The target is a Gfo/Idh/MocA family protein from Faecalitalea cylindroides.

Target sequence: MKIGTIGTGVIVDRMIQAVNMTDHMSIEAVYSRSEQKACEYAQKHGVKKYYWNLDEMLNDPDIDTIYVASPNSLHYSQSKKA

Starting minibinder sequence: SSILEDLLELVKNATEVFNKNSDTIEADTDDDDTTIFPSYLYVRDKDSGEILVVAFDYIFDKNGKLIGVDFYAGYYDSFSQ

In silico complex, binder last:
């Protein structure tokens, strides 16, 4: 399971930690509306990719799973694109 | 299936992380009730291209401690806006 995350709040922080407890799941990318925040968040968690264009993350062939926490952003309608 | 096994392991690990860090989650303290924090996983089946949607709620008490996780699953291969 190769995961891209939407959001940068504390709930996402904990989910990344939970994924990192496994060896068969990984956080492949993080998304934020701001390029700077996406980059900073990826560096904070040691995530290798970051996006600020959601369509680009949704089209990444290395990502098969999207995690969304918090109701304050558009969620599953963007993640169904494939 | 492997997707279900991965989901259950992730929920188990997330529960451990939240309990370890419960003092750092700021729940809505305006109420004496529990706080519900919605989360979603959208998992693409690589064979069919269908998307499994798992919606789950983290349930926190008024002190920010995780006391439950409720989740639902379903295939979602189309969505009207």

All structures and binding effects described here are computed predictions, not laboratory measurements.

## Position 78

The binder's Ser78 sits in a loop and makes no lasting contact with the target. Does the S78E substitution tend to improve or spoil binding? It is predicted to improve it, and this mutant replaces the starting design as the running best.

Glu78 stays clear of the target too. Elsewhere, the binder's Ser39 gains contact with target Ala69, while its Val43 and Phe56 ease away from target Thr65 and Met15. These shifts do not explain the gain.

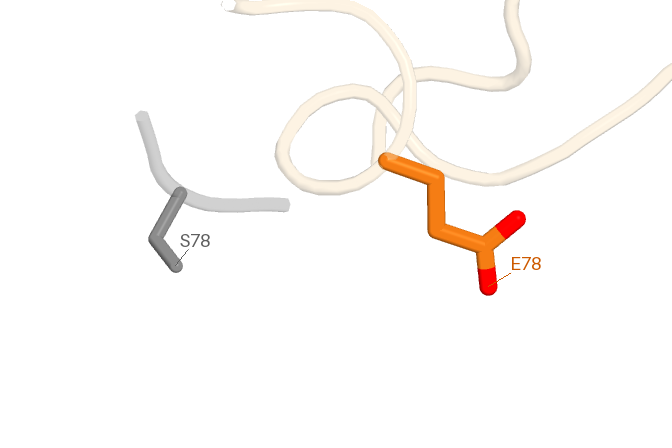
S78E, with the old binder overlaid on the new pose, the old side chain gray and the new one orange; target residues would be blue, but none is near enough to draw. These views use one predicted model apiece and draw its polar contacts as dashes; the discussion ignores those that don't recur across predictions.

## Position 56

Phe56, in the binder's second strand, only grazes target Tyr67. Can the F56E variant out-bind the running best? No, it falls short in the prediction and is dropped.

Glu56 brushes target Met15 and Tyr67, and the binder's Asp6 loses target Met1. A charge is probably costly in such nonpolar surroundings, and the lost ring may also have supported the binder's own core.

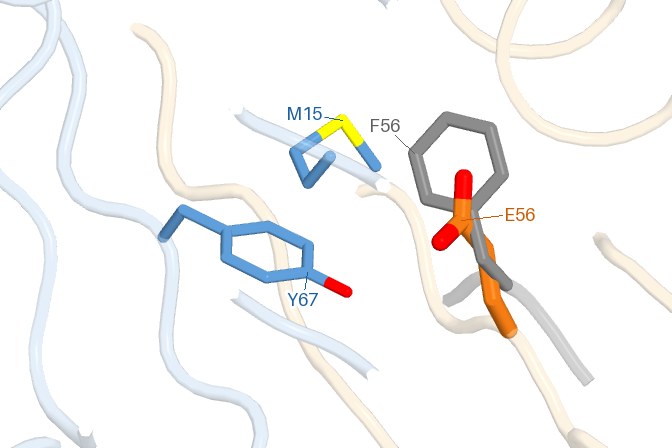
F56E beside target Met15 and Tyr67.

## Positions 17, 38 and 40

The binder's Val17, in its first helix, rests against target Arg14 and Gln17. In its first strand, Pro38 skims target His75, while Tyr40 leans on His75 and shares a backbone hydrogen bond with target Val68. Is the V17W, P38F, Y40S variant a weaker or stronger partner? Weaker, the model suggests, so it is set aside.

Trp17 trades Arg14 for target Met21. Phe38 meets target Asn72 and Ser73 and bonds to the Ser70 backbone, while Ser40 keeps its backbone bond but loses His75. The binder's helix also gives up contacts with target Ala18, Thr22 and His24. The bulky tryptophan may unseat it, though no substitution can be blamed alone.

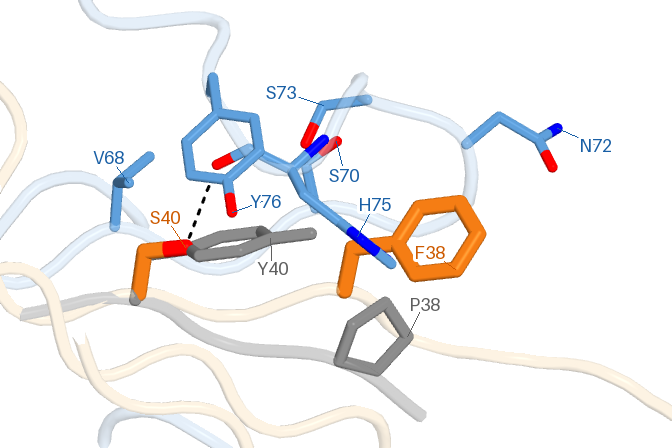
P38F and Y40S among target Val68, Ser70, Asn72, Ser73 and His75.

## Positions 26, 32 and 43

The binder's loop residues Glu26 and Asp32 lie off the interface, and Val43, in the first strand, lightly touches target Met1, Asp64 and Thr65. If we order the E26D, D32G, V43I variant, should we expect better or worse binding? Neither; it is predicted to be about the same, and the running best stands.

Asp26 and Gly32 remain out of contact. Ile43 reaches target Met1 more fully, as suits a larger nonpolar side chain, but the combination brings no evident benefit.

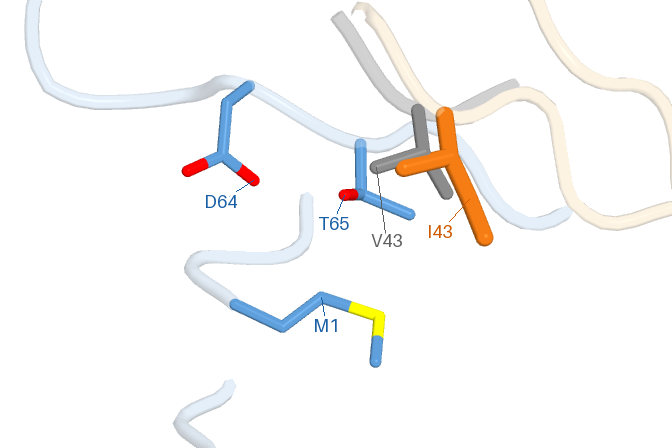
V43I near target Met1, Asp64 and Thr65.

## Positions 34 and 37

Thr34 lies in a binder loop away from the target, and Phe37, in the first strand, sits against target Ile11. Would T34P with F37I leave the binder binding any differently? Yes, more strongly by the prediction, and both substitutions are carried forward.

Ile37 keeps the Ile11 contact, Pro34 makes none, and the binder's Tyr42 loses its side-chain contact with target Val68. The contacts offer no clear reason. Isoleucine favors strands and proline can stiffen a loop, so either might steady the binder.

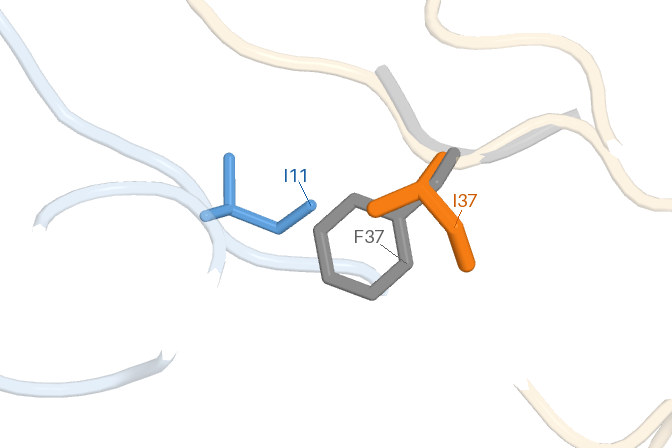
F37I next to target Ile11.

## Positions 16, 21 and 40

On the binder's helix, Glu16 grazes target Met21 and Asn21 lies against target Arg14. Its strand residue Tyr40 meets target Val68 through both side chain and backbone. Do E16Q, N21S and Y40E together tend to improve or spoil binding? They are predicted to spoil it, and none is kept.

Gln16 still grazes Met21, and Ser21 hydrogen-bonds to Arg14. Glu40 keeps the backbone bond, but its side chain leaves Val68 and hydrogen-bonds to target His75. Both mutants lacking Tyr40 fare worse, hinting that its ring matters, although each carries other substitutions.

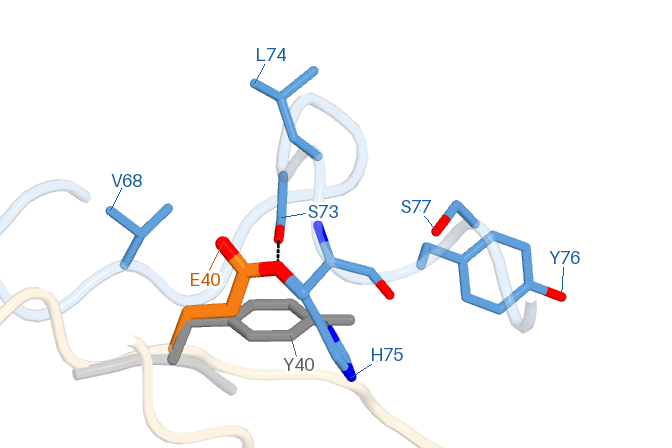
Y40E with target Val68, His75 and neighboring residues.

## Positions 10, 17 and 58

The binder's Leu10 nestles among target Met15, Val19 and Met25, and its Val17 lies against target Arg14 and Gln17. Tyr58, in the second strand, contacts target Ile11 and hydrogen-bonds to target Tyr67. Can the L10V, V17D, Y58I variant out-bind the running best? No, it is predicted to fall far short, and it is discarded.

The binder shifts on the target. Val10 touches Met25 and target Thr22 but loses Met15 and Val19. Asp17 moves to target Met21, and Ile58 loses Ile11 and the hydrogen bond. Shortening two nonpolar anchors while adding a charge probably undermines the fit, though the share of each is unknown.

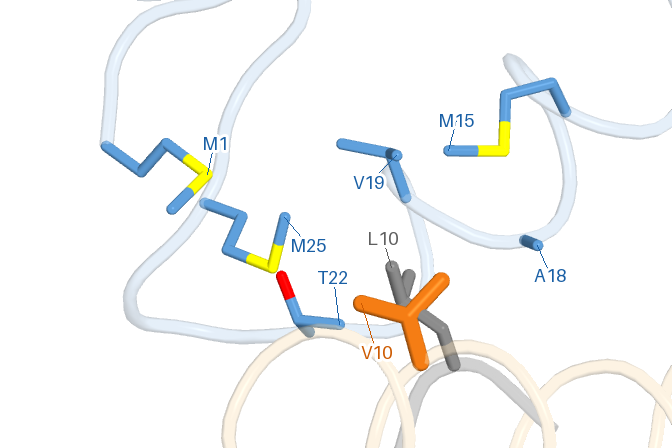
L10V amid target Met15, Ala18, Val19, Thr22 and Met25.

## Positions 17, 41 and 43

The binder's Val17 still meets target Arg14 and Gln17. Along its first strand, Leu41 lies over target Thr65 and Tyr67, and Val43 skims target Met1, Asp64 and Thr65. Is the V17A, L41M, V43I variant a weaker or stronger partner? Stronger, it appears from the model, and it becomes the running best.

Ala17 retains only Arg14. Met41 keeps the leucine's partners and extends to Met1, while Ile43 settles against Met1 and Thr65. The binder's Glu9 loses its hydrogen bond to target His24. Fuller nonpolar coverage around Met1 may help, but V43I appeared earlier in a tied mutant, and no substitution is isolated here.

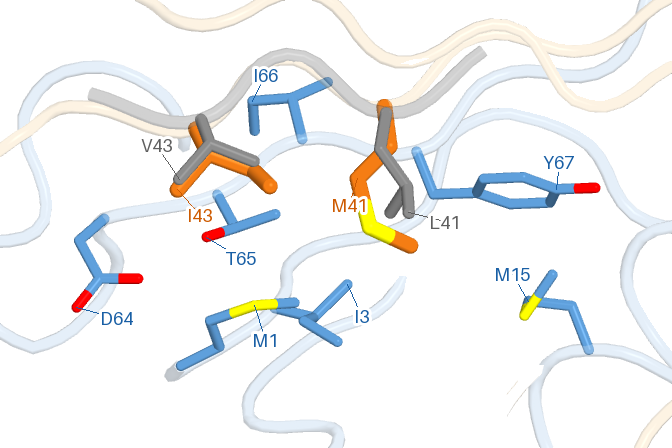
L41M and V43I facing target Met1, Thr65 and Tyr67.

## Position 30

Asp30 occupies a binder loop that does not engage the target here. Is the D30E variant worth ordering, with better or worse binding in prospect? Neither; predicted binding is about the same, so Asp30 stays.

Glu30 finds no partner either. Lengthening an acidic side chain away from the interface presumably changes little.

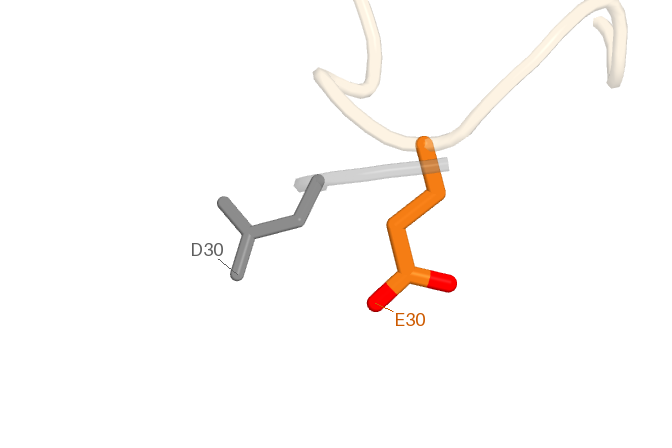
D30E, with no target residue close enough to draw.

## Position 36

Ile36 belongs to the binder's first strand but has no persistent target contact. Would I36V make it bind any differently? No, essentially no differently in the model, and Ile36 is retained.

Val36 is equally unengaged, although the binder's Asp23 picks up contact with target Arg14. Both side chains are branched and suit a strand, which may explain the tie.

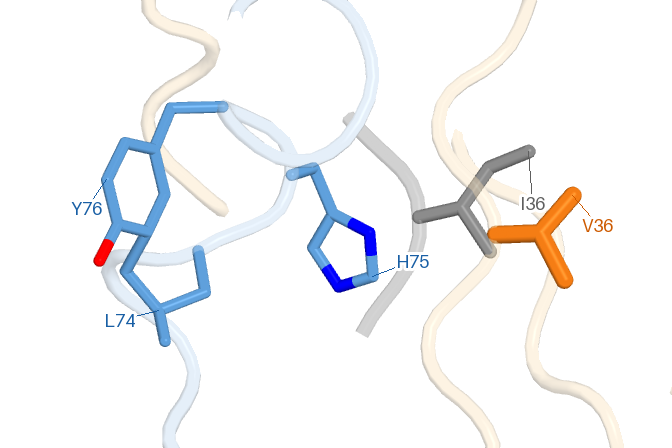
I36V near target Leu74, His75 and Tyr76.

## Positions 9 and 14

In the binder's helix, Glu9 rests on target Thr22 and Ala14 just reaches target Ala18. Does E9K with A14L tend to improve or spoil binding? The prediction suggests it does neither, leaving the running best unchanged.

Leu14 fits against target Arg14, Met15 and Ala18, but Lys9 only brushes Thr22 and the binder's Ile43 loses target Thr65. Gains and losses may cancel, or the added contact may be worth little.

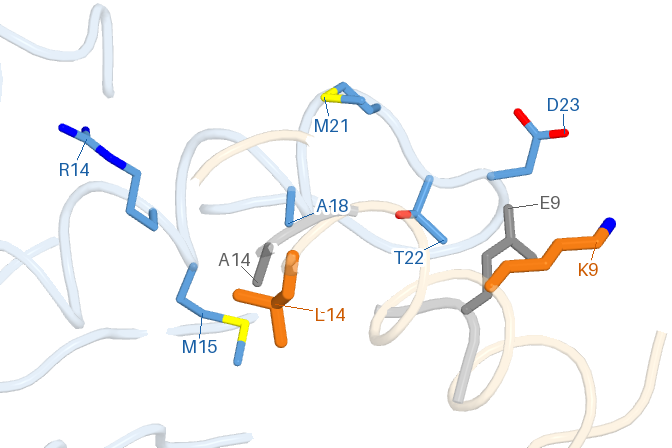
A14L and E9K opposite target Arg14, Met15, Ala18 and Thr22.

## Positions 16, 25 and 58

The binder's Glu16 now lies against target Met21, and its loop residue Ile25 against target Val10. Its Tyr58 touches target Ile11 and hydrogen-bonds to target Tyr67. Can the E16K, I25V, Y58F variant out-bind the running best? No, the model gives a tie, and nothing is carried forward.

Lys16 and Val25 hold their partners only loosely. Phe58 lacks the hydroxyl needed to bond to Tyr67, but keeps Ile11 and adds target Met15. The ring may therefore matter more than the hydrogen bond.

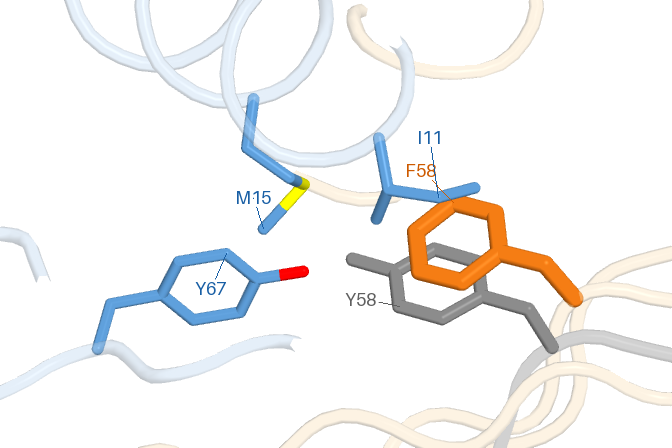
Y58F among target Ile11, Met15 and Tyr67.

## Position 24

The binder's loop residue Thr24 has no regular target partner in the running best. Is the T24I variant a weaker or stronger binder? Apparently neither, as computed, so Thr24 remains.

Ile24 also stays out of contact, while the neighboring Asp23 leans onto target Arg14. A nonpolar side chain probably offers little without a surface to cover.

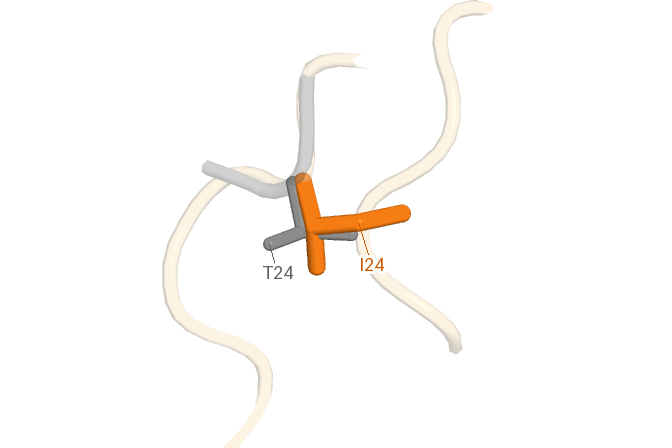
T24I, with no target residue within drawing distance.

## Positions 14, 22 and 58

The binder's Ala14 skims target Ala18, its Ser22 sits in a loop clear of the target, and its Tyr58 engages target Ile11 and Tyr67. Before ordering the A14L, S22G, Y58F variant, should we expect it to bind better or worse? Neither; it is modelled as about the same and is not adopted.

Leu14 again reaches target Arg14, Met15 and Ala18, Gly22 touches nothing, and Phe58 keeps Ile11. The binder's Ile37 and Ile43 lose target Ile11 and Thr65, respectively. This repeated tie suggests that position 14 tolerates leucine and that the Tyr58 hydroxyl is dispensable.

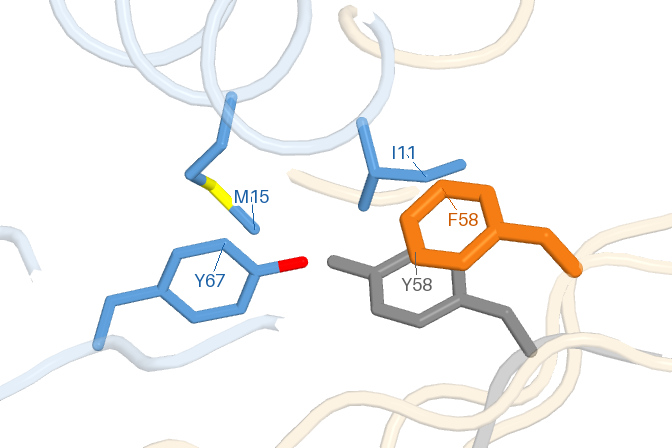
Y58F shown with target Ile11, Met15 and Tyr67.

## Positions 23 and 38

The binder's loop residue Asp23 forms a salt bridge with target Arg14, and its Pro38 grazes target Ala69 and Ser70. Would D23N with P38G change how it binds? No, predicted binding is essentially no different, and the running best holds.

Neutral Asn23 loses the salt bridge. Gly38, which unlike proline has a backbone NH, hydrogen-bonds to the Ser70 backbone, and the binder's Ile36 gains a backbone bond to target Leu74. The longer strand pairing may offset the lost bridge, or neither may count for much.

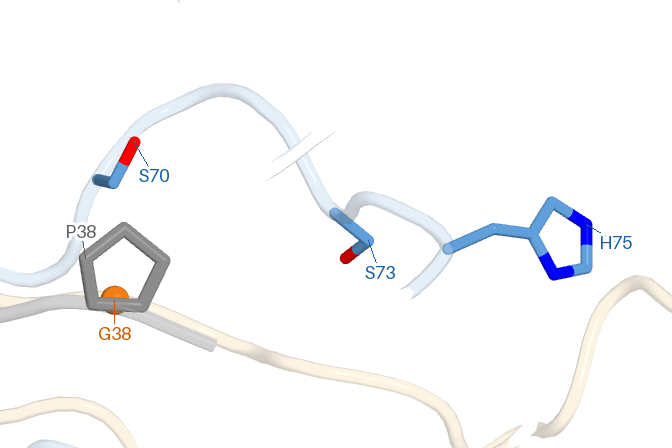
P38G near target Ser70, Ser73 and His75.

## Positions 6 and 37

The binder's Asp6, early in the helix, sits against target His24, and its Ile37 against target Ile11. Does D6P with I37Q tend to improve or spoil binding? It is expected to spoil it, and both substitutions are left behind.

Pro6 loses His24 and only skims target Thr22 and Met25, while Gln37 scarcely reaches Ile11. Proline may disturb the helix, and polar glutamine probably suits Ile11 less than isoleucine or phenylalanine does. Either could account for the drop.

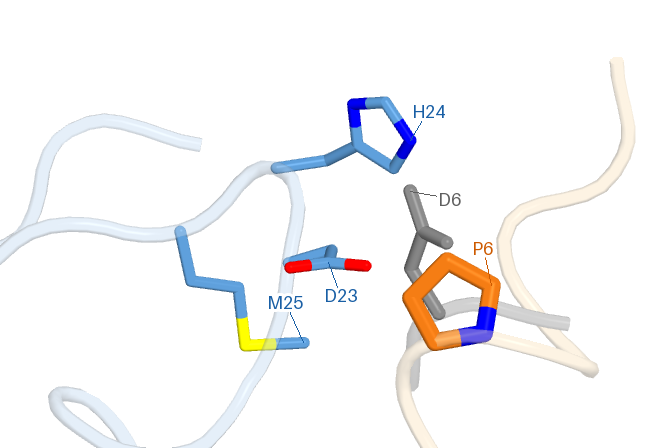
D6P beside target Asp23, His24 and Met25.

## What the target favors

The overall best is the V17A, L41M, V43I mutant, which also inherits S78E, T34P and F37I. It is predicted to bind far better than the starting design, with a confidently modelled interface.

Final sequence: SSILEDLLELVKNATEAFNKNSDTIEADTDDDDPTIIPSYMYIRDKDSGEILVVAFDYIFDKNGKLIGVDFYAGYYDEFSQ

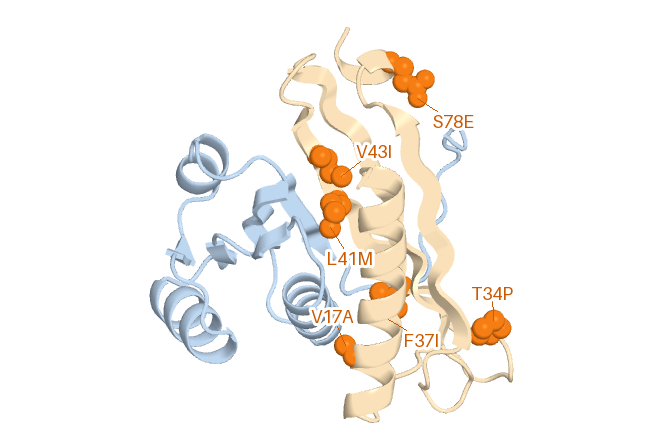
The whole final complex, with the target pale blue, the binder pale orange and side chains that differ from the start as orange spheres.

The predictions favor a binder that sets a helix against the target's helix and pairs a strand with the target's strand. On the binder's helix, Leu10 supplies a nonpolar anchor among target Met15, Ala18, Val19 and Met25, and a small nonpolar residue at position 17 suits the approach to target Arg14. Target Ile11 draws nonpolar side chains from the binder's Phe18, Ile37, Tyr58 and Phe60, with either tyrosine or phenylalanine apparently serving at 58.

Along the strand, the binder's Tyr40, Tyr42 and Arg44 form backbone bonds with target Val68, Ile66 and Asp64. Its Ser39 hydrogen-bonds to target Tyr67, while the nonpolar Met41 and Ile43 cover target Met1 and Thr65.

The clearest thing to avoid in the binder, by these predictions, is an acidic residue at position 56. With less certainty, since they come in combinations, the predictions also disfavor shortening Leu10, losing the rings at 40 or 58, and placing tryptophan or aspartate at 17, proline at 6 or glutamine at 37. Substitutions away from the interface mostly leave predicted binding unchanged, though Glu78 shows that one can help without touching the target.